# Editing a nanobody against a globin domain

The target, a globin domain-containing protein: MNDYTIQLVKESFDLVEPMAPQAAALFHEHLSQMHPTLQSLLEGHADVQGEKLLQAVGETIRQLWEPGTLEPVVHGLGQRHAGLFGLRDEDYDAVGGALLKTLEQGLGPAFDDETRAAWVDVYAAMTGALKQVAADHAAR

The starting nanobody: QVQLVESGGGLVQAGGSLRLSCAASGSILGSHTVGWYRQAPGKQRELVAAIMRNGRIVYADSVKGRFTLSRDNAKNTVYLQMNSLKPEDTAVYYCNVRSGGTYWGQGTQVTVSS

Here is the predicted structure of the unmutated complex.
């Protein structure tokens, strides 16, 4: 992940934030539609966990200015949102899928292939760091 | 602090044209992402057109080919030229700038009669 990837994500996030309530509603709709394929989300309150992770994505992007700050930002986030530690790989995948569909629908042509790839990279780095924080917390 | 003022809205017949303006206090529009959004009664706000920090301009599919976004840095103003207007374009149009914070104009009403 490099500075250009971060810049693409922050610029597209700038376009989405003015539509934040409707972006949240679209995200909820997409995540709910993915329920039949994501059975692990049915054990918990899937919509609540998904919305918490979406909020965490937003907090991360607002604090992310360079590649080296991702891990400290995610570490602080994990400490503030301990409920995220119970998420499985399937949960992260469902949230990531719903997030990308939401961005595609909300941004239209502004969400080009390069911007989509940037979001995939940042989301994967963020969730990888969250899993590491969760592993460290469990080992305590 | 940045203040944004939209103008240029009004009532127009289908097929007509309007030019919206977004004027800013200070030289903020030339170096930041500037977006035009619209919200029709009972509908969600949607992105219409934007100019990115790198100068790239994007349009919603529903307005591409009919609307043209431009920037005049000397006047610190962004324009949205709206041609071939349709009743579906009826909405309040908002200008938005992201620069250390979020800045909105008051909105300008565009009404397109059939």
């Amino acid at each position: 992940m490099n500075d250009y990837t971060i810049q693409l994500v922050k610029e597209s996030f700038d376009l989405v934030e003015p539509m934040a309530p409707q972006a949240a509603a679209l995200f909820h709709e997409h995540l709910s539609q993915m329920h039949p394929t994501l059975q692990s989300l049915l054990e918990g309150h899937a919509d609540v966990q998904g919305e918490k992770l979406l909020q965490a994505v937003g907090e991360t992007i607002r604090q992310l200015w360079e590649p080296g700050t991702l891990e400290p930002v995610v570490h602080g986030l994990g400490q503030r949102h301990a409920g995220l530690f119970g998420l499985r790989d399937e949960d992260y995948d469902a949230v990531g899928g719903a997030l990308l569909k939401t961005l595609e629908q909300g941004l239209g042509p502004a969400f080009d292939d390069e911007t989509r790839a940037a979001w995939v990279d940042v989301y994967a780095a963020m969730t990888g760091a969250l899993k590491q924080v969760a592993a460290d917390h469990a080992a305590r | 602090q940045v203040q944004l003022v939209e103008s240029g809205g009004g009532l127009v017949q289908a097929g007509g044209s309007l030019r919206l303006s977004c004027a800013a206090s200070g030289s903020i529009l030339g170096s930041h992402t500037v977006g035009w959004y619209r919200q029709a009664p009972g509908k969600q706000r949607e992105l219409v057109a934007a100019i990115m920090r790198n100068g790239r301009i994007v349009y919603a599919d529903s307005v591409k080919g009919r609307f043209t976004l431009s920037r005049d840095n000397a006047k610190n103003t962004v324009y949205l030229q709206m041609n071939s207007l349709k009743p579906e374009d009826t909405a309040v149009y908002y200008c938005n700038v992201r620069s250390g914070g979020t800045y909105w104009g008051q909105g300008t009403q565009v009404t397109v009669s059939s």

The site on the target combined a hydrophobic patch (Leu15, Pro18 and Met19) with acidic residues including Glu11, Asp14, Glu17 and Asp112. At the start, the nanobody's framework and second binding loop, CDR2, covered much of the patch, while arginines from CDR2 and CDR3 reached the acids.

All structures and outcomes here were computed, and none was measured in an experiment. Residues are numbered sequentially along each chain, not by an antibody scheme. Each mutant was made from, and compared with, the best design so far, called the template.

## 1. Position 52

The first mutant put arginine in place of Met52, a CDR2 residue that lay against the target's Leu15. The edit was predicted to improve binding, and this mutant became the template. Arg52 rested on the target's Glu11 and formed salt bridges with it and Asp112. A long, positive side chain probably suited these acids better than neutral methionine.

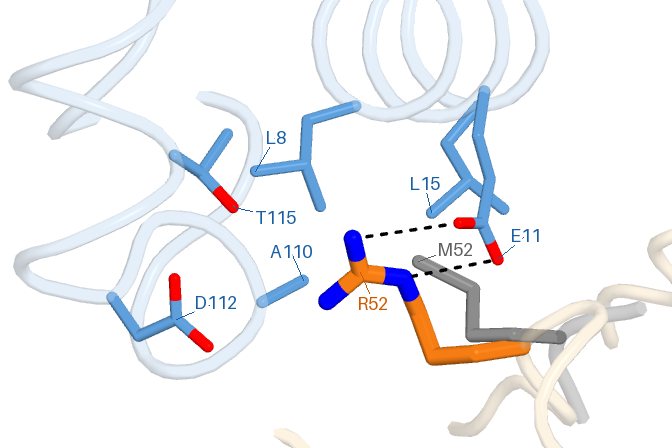
Arginine in place of Met52 near the target's Glu11, Leu15 and Asp112, with the old side chain gray, the new one orange and target residues blue. In every panel, a dashed line is a polar contact in that particular model; a bond that most other predictions lack is treated as absent in the text.

## 2. Position 33

Histidine went in place of Thr33, which touched the target's Glu11 and Leu15 from CDR1. The modelled interface deteriorated sharply. No reliable binding arrangement emerged, perhaps because the ring needed more room than threonine.

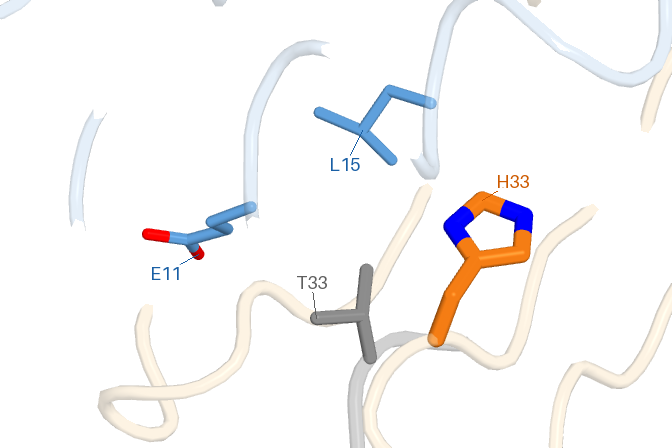
Histidine in place of Thr33, with the target's Glu11 and Leu15.

## 3. Positions 52 and 56

This mutant had serine in place of Arg52 and lysine in place of Arg56, both of which formed salt bridges to the target's Asp112. The modelled interaction got much weaker. Lys56 kept its bridge, whereas Ser52 only grazed the target's Glu11. That cast suspicion on the serine, though the paired edits could not settle it.

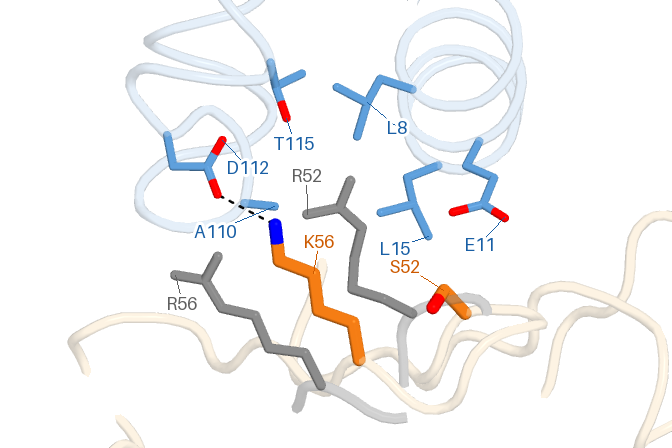
Serine in place of Arg52 and lysine in place of Arg56, near the target's Glu11 and Asp112.

## 4. Positions 52 and 98

Tyrosine in place of Arg52 came with isoleucine in place of Arg98, a CDR3 residue that paired with the target's Asp14 and Glu17 but sat near its Arg62. Together they were predicted to impair binding. Tyr52 lay against the target's Glu11 and Leu15, and Ile98 against Asp14 and Pro18. The new packing apparently did not make up for the lost salt bridges.

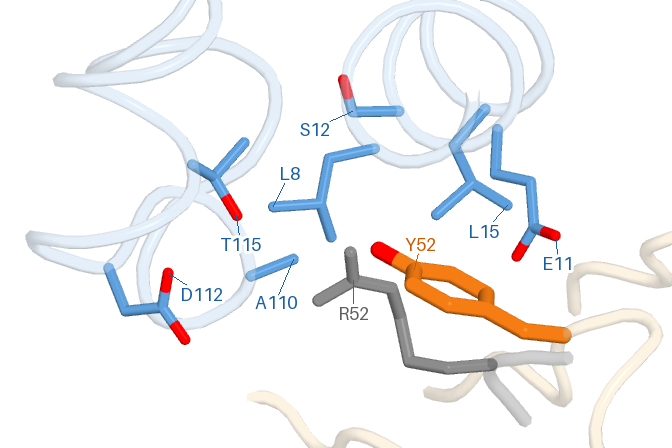
Tyrosine in place of Arg52, near the target's Glu11, Leu15 and Asp112.

## 5. Positions 53 and 56

Glutamate went in place of both Arg53 and Arg56. The former touched the target's Glu11 and paired with Asp14, and the latter paired with Asp112. Predicted binding fell steeply, and the nanobody could not be placed with confidence. Repulsion from the acidic surface was a plausible cause, but neither edit could be blamed individually.

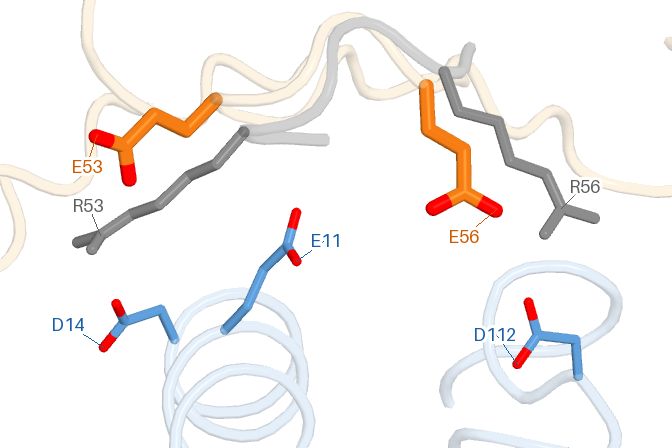
Glutamates in place of Arg53 and Arg56, laid onto the template's pose beside the target's Glu11, Asp14 and Asp112.

## 6. Positions 50 and 56

Here glycine stood in place of Ala50, which touched the target's Leu15, and leucine in place of Arg56, a partner of its Asp112. The modelled interface deteriorated badly, leaving no dependable structure for the complex. Losing alanine's snug methyl group may have mattered, as may putting a greasy side chain beside an acid.

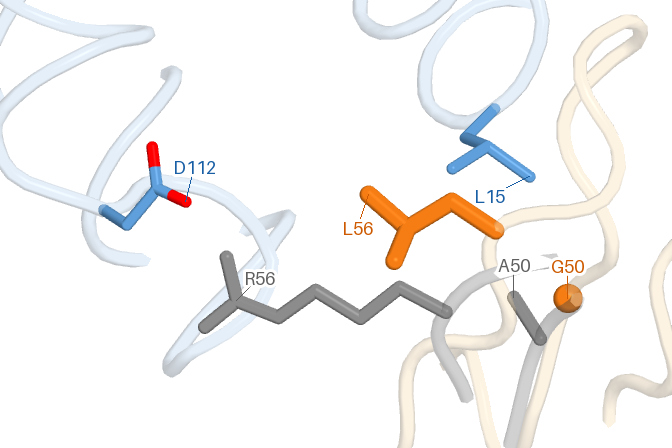
Glycine in place of Ala50 and leucine in place of Arg56, with the target's Leu15 and Asp112.

## 7. Positions 52 and 98

The edits were alanine in place of Arg52, which bridged the target's Glu11 and Asp112, and tyrosine in place of Arg98, which bridged its Asp14 and Glu17. They were predicted to impair binding severely. With no trustworthy arrangement to inspect, the loss of charge pairing at both positions was only a likely explanation.

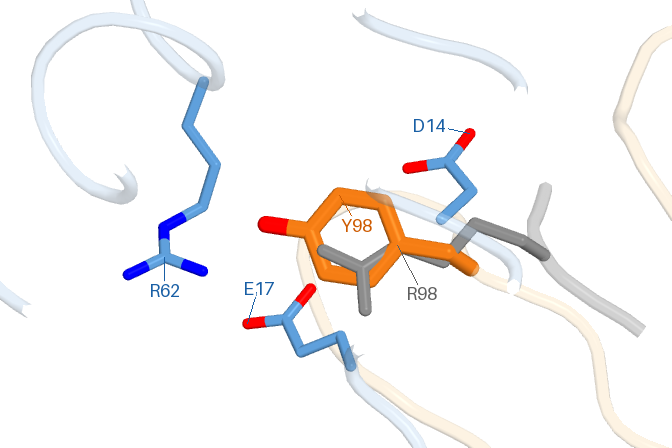
Tyrosine in place of Arg98, near the target's Asp14, Glu17 and Arg62.

## 8. Position 52

Glycine in place of Arg52 removed the side chain that reached the target's Glu11 and Asp112. The modelled interaction became far weaker. Gly52 hardly met Glu11, and the nanobody's Leu47 and Arg53 also lost packing contacts. This single edit suggested that the side chain at 52 helped seat the surrounding interface.

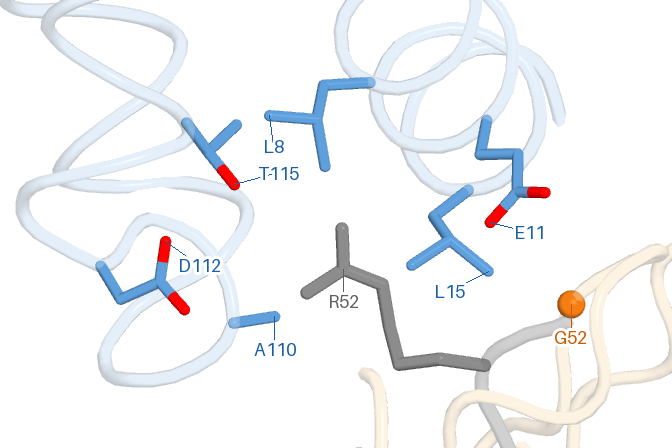
Glycine in place of Arg52, near the target's Glu11 and Asp112.

## 9. Position 98

Histidine went in place of Arg98, which paired with the target's Asp14 and Glu17 while lying close to the positive Arg62. The modelled interface improved, making this the new template. His98 rested on Asp14 and hydrogen-bonded to its backbone. The nanobody's Thr102 gained a hydrogen bond to the target's Glu17, and its Arg56 a salt bridge to Glu114. A mostly neutral ring may have eased repulsion from Arg62 enough to offset the lost bridges.

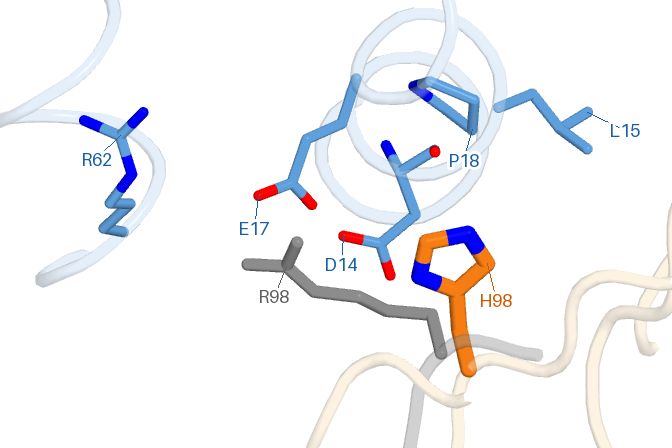
Histidine in place of Arg98, near the target's Asp14, Glu17 and Arg62.

## 10. Position 52

Tyrosine in place of Arg52 now appeared alone. In this template, the arginine paired with the target's Glu11 and hydrogen-bonded to Thr115 and the backbone of Ala110. The edit was predicted to impair binding. Tyr52 kept the Ala110 bond and lay against Glu11 and Leu15, so its bulk seemed to preserve part of arginine's role without supplying the charge.

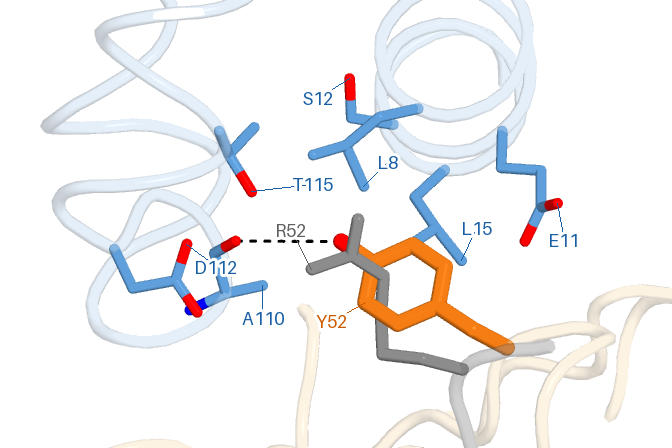
Tyrosine in place of Arg52, near the target's Glu11, Leu15, Ala110 and Thr115.

## 11. Position 96

This mutant carried aspartate in place of Asn96, a CDR3 residue that only brushed the target's Pro18. The modelled interaction got much weaker, and no convincing complex formed. So light a contact did not explain the loss, though a negative charge may have been costly between a hydrophobic patch and nearby acids.

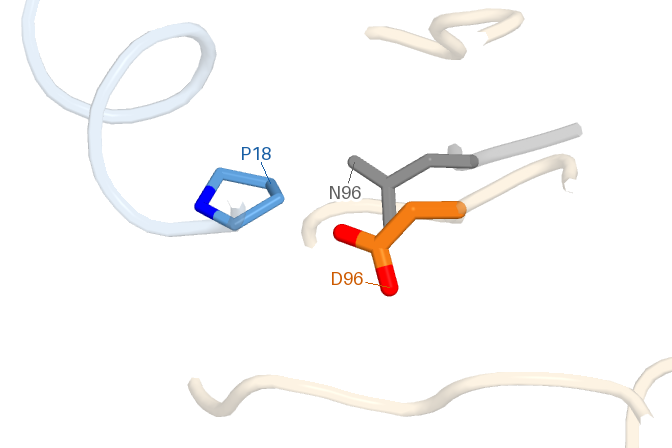
Aspartate in place of Asn96, with the target's Pro18.

## 12. Position 50

Leucine went in place of Ala50, which sat against the target's Leu15. A large deterioration of the modelled interface followed, with the nanobody's position left uncertain. Although leucine matched the patch's chemistry, it was probably too big for the space.

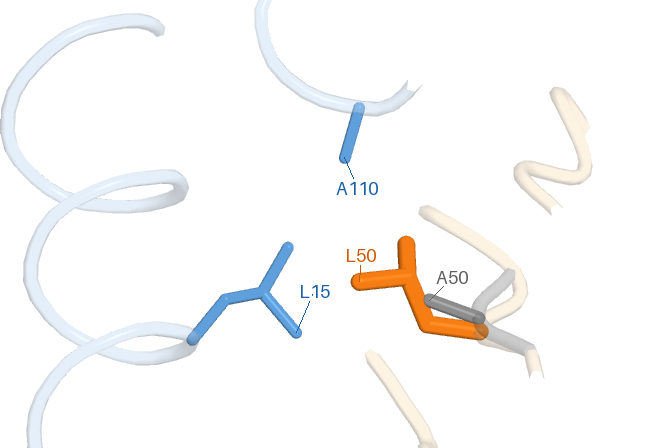
Leucine in place of Ala50, laid onto the template's pose beside the target's Leu15 and Ala110.

## 13. Positions 52 and 98

Serine in place of Arg52, the partner of the target's Glu11, was combined with arginine in place of His98, which rested on its Asp14. The pair was predicted to impair binding greatly. Arg98 regained its salt bridges to Asp14 and Glu17, while Ser52 touched Glu11 without any charge pairing. The restored bridges apparently could not substitute for the bonds lost at 52.

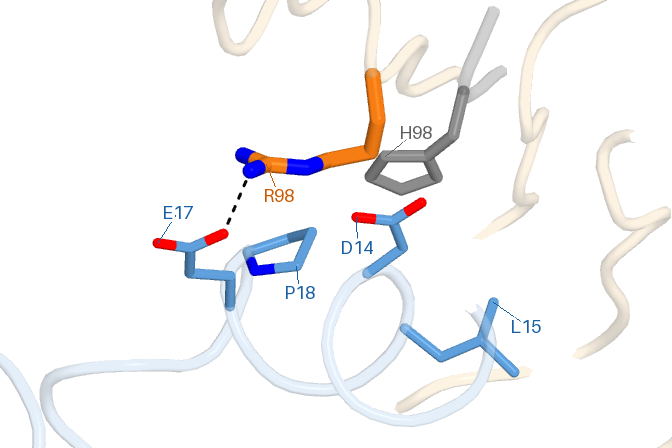
Arginine in place of His98, near the target's Asp14, Glu17 and Pro18.

## 14. Position 52

Serine in place of Arg52 was then the only edit, replacing the residue that bonded to the target's Glu11, Ala110 and Thr115. The modelled interaction was far weaker. Ser52 scarcely reached Glu11, presumably being too short. Serine alone could therefore account for the large losses in mutants 3 and 13.

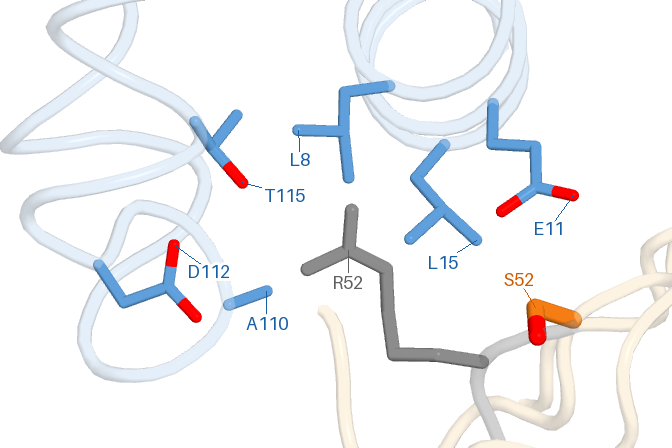
Serine in place of Arg52, near the target's Glu11, Ala110 and Thr115.

## 15. Position 56

Glutamate went in place of Arg56, which formed salt bridges with the target's Asp112 and Glu114. Predicted binding was essentially unchanged, and the template was kept. Glu56 sat near the like-charged Asp112, but the nanobody's Arg52 picked up a bridge to that residue, possibly compensating. This tolerance pointed toward the edits at 53 and 50 in mutants 5 and 6, without proving it, since those used an earlier template.

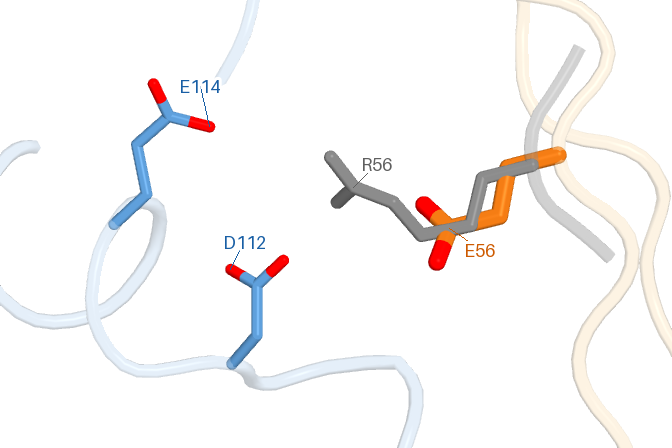
Glutamate in place of Arg56, with the target's Asp112 and Glu114.

## 16. Position 52

Alanine in place of Arg52 shortened the side chain that met the target's Glu11, Ala110 and Thr115. The modelled interface deteriorated heavily. Ala52 made only glancing contact with Glu11, and the nanobody's Arg45 and Arg53 lost hydrogen bonds. Like glycine and serine, alanine seemed to lack both the reach and the charge.

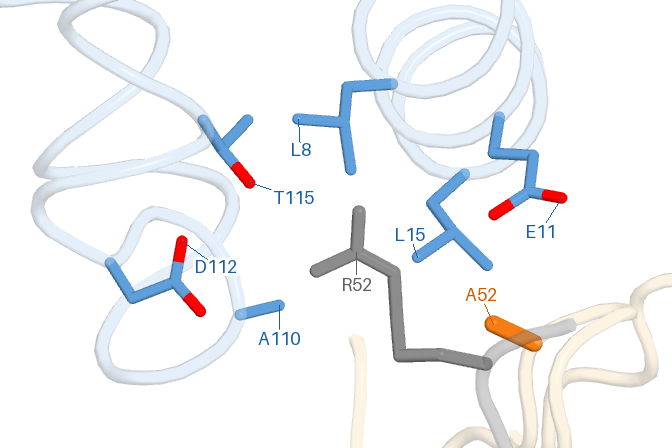
Alanine in place of Arg52, near the target's Glu11, Ala110 and Thr115.

## 17. Positions 31 and 51

This mutant had isoleucine in place of Ser31 in CDR1 and glycine in place of Ile51 in CDR2. Neither old residue had a lasting contact with the target. The modelled interaction got stronger, and both edits were kept.

The new residues had no lasting contact either. However, the nanobody's Leu47 now touched the target's Leu107, its Arg52 paired with Asp112, and its Arg53 hydrogen-bonded to Gln7. Some contacts were lost, including His98's hydrogen bond. A shift in loop shape may have been responsible, but neither edit could be credited alone.

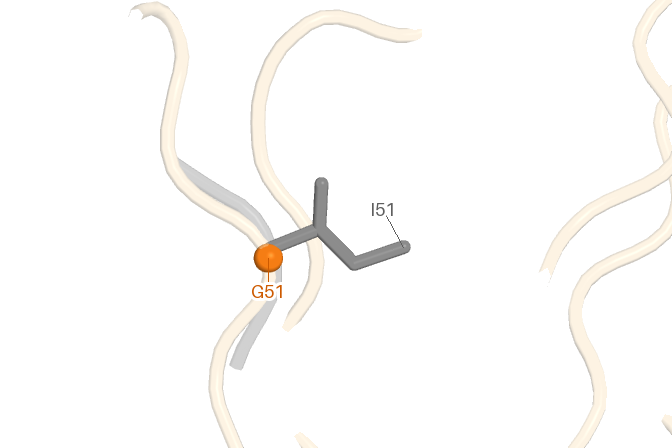
Glycine in place of Ile51, with no target residue close enough to be drawn.

## What this target wants from a binder

Mutant 17 was the best design overall, carrying Ile31, Gly51, Arg52 and His98. Its interface was modelled with confidence, and its predicted binding was far better than the starting nanobody's.

The final sequence: QVQLVESGGGLVQAGGSLRLSCAASGSILGIHTVGWYRQAPGKQRELVAAGRRNGRIVYADSVKGRFTLSRDNAKNTVYLQMNSLKPEDTAVYYCNVHSGGTYWGQGTQVTVSS

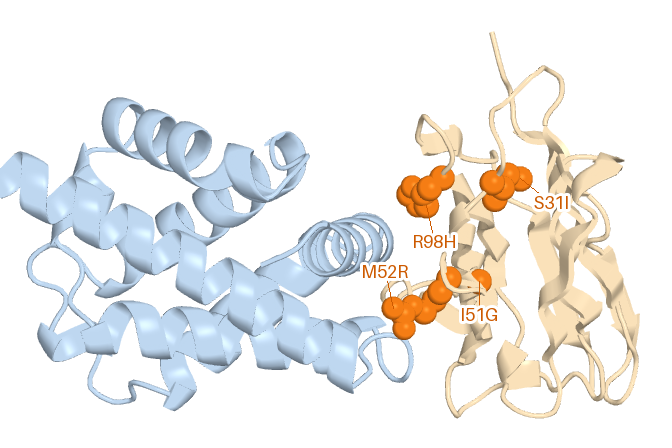
The final complex, with the target pale blue, the nanobody pale orange and side chains that differ from the start as orange spheres.

The predictions most clearly favored a long, positive side chain at nanobody position 52, where arginine reached the target's Glu11, Asp112 and Thr115. Methionine and tyrosine did less well, and glycine, alanine and serine did far worse. At 98, histidine was preferred to arginine beside the target's Asp14 and Arg62. Position 56 tolerated even a reversed charge, while the evidence for keeping Arg53 was indirect.

Against the target's Leu15, the models favored the compact Thr33 and Ala50. The framework residues Tyr37, Arg45, Leu47 and Trp104 covered the rest of the hydrophobic patch, although they were never varied. Ile31 and Gly51 were favored as a pair.

The predictions argued against shortening Arg52, adding bulk at 33 or 50, and placing a negative charge at 96.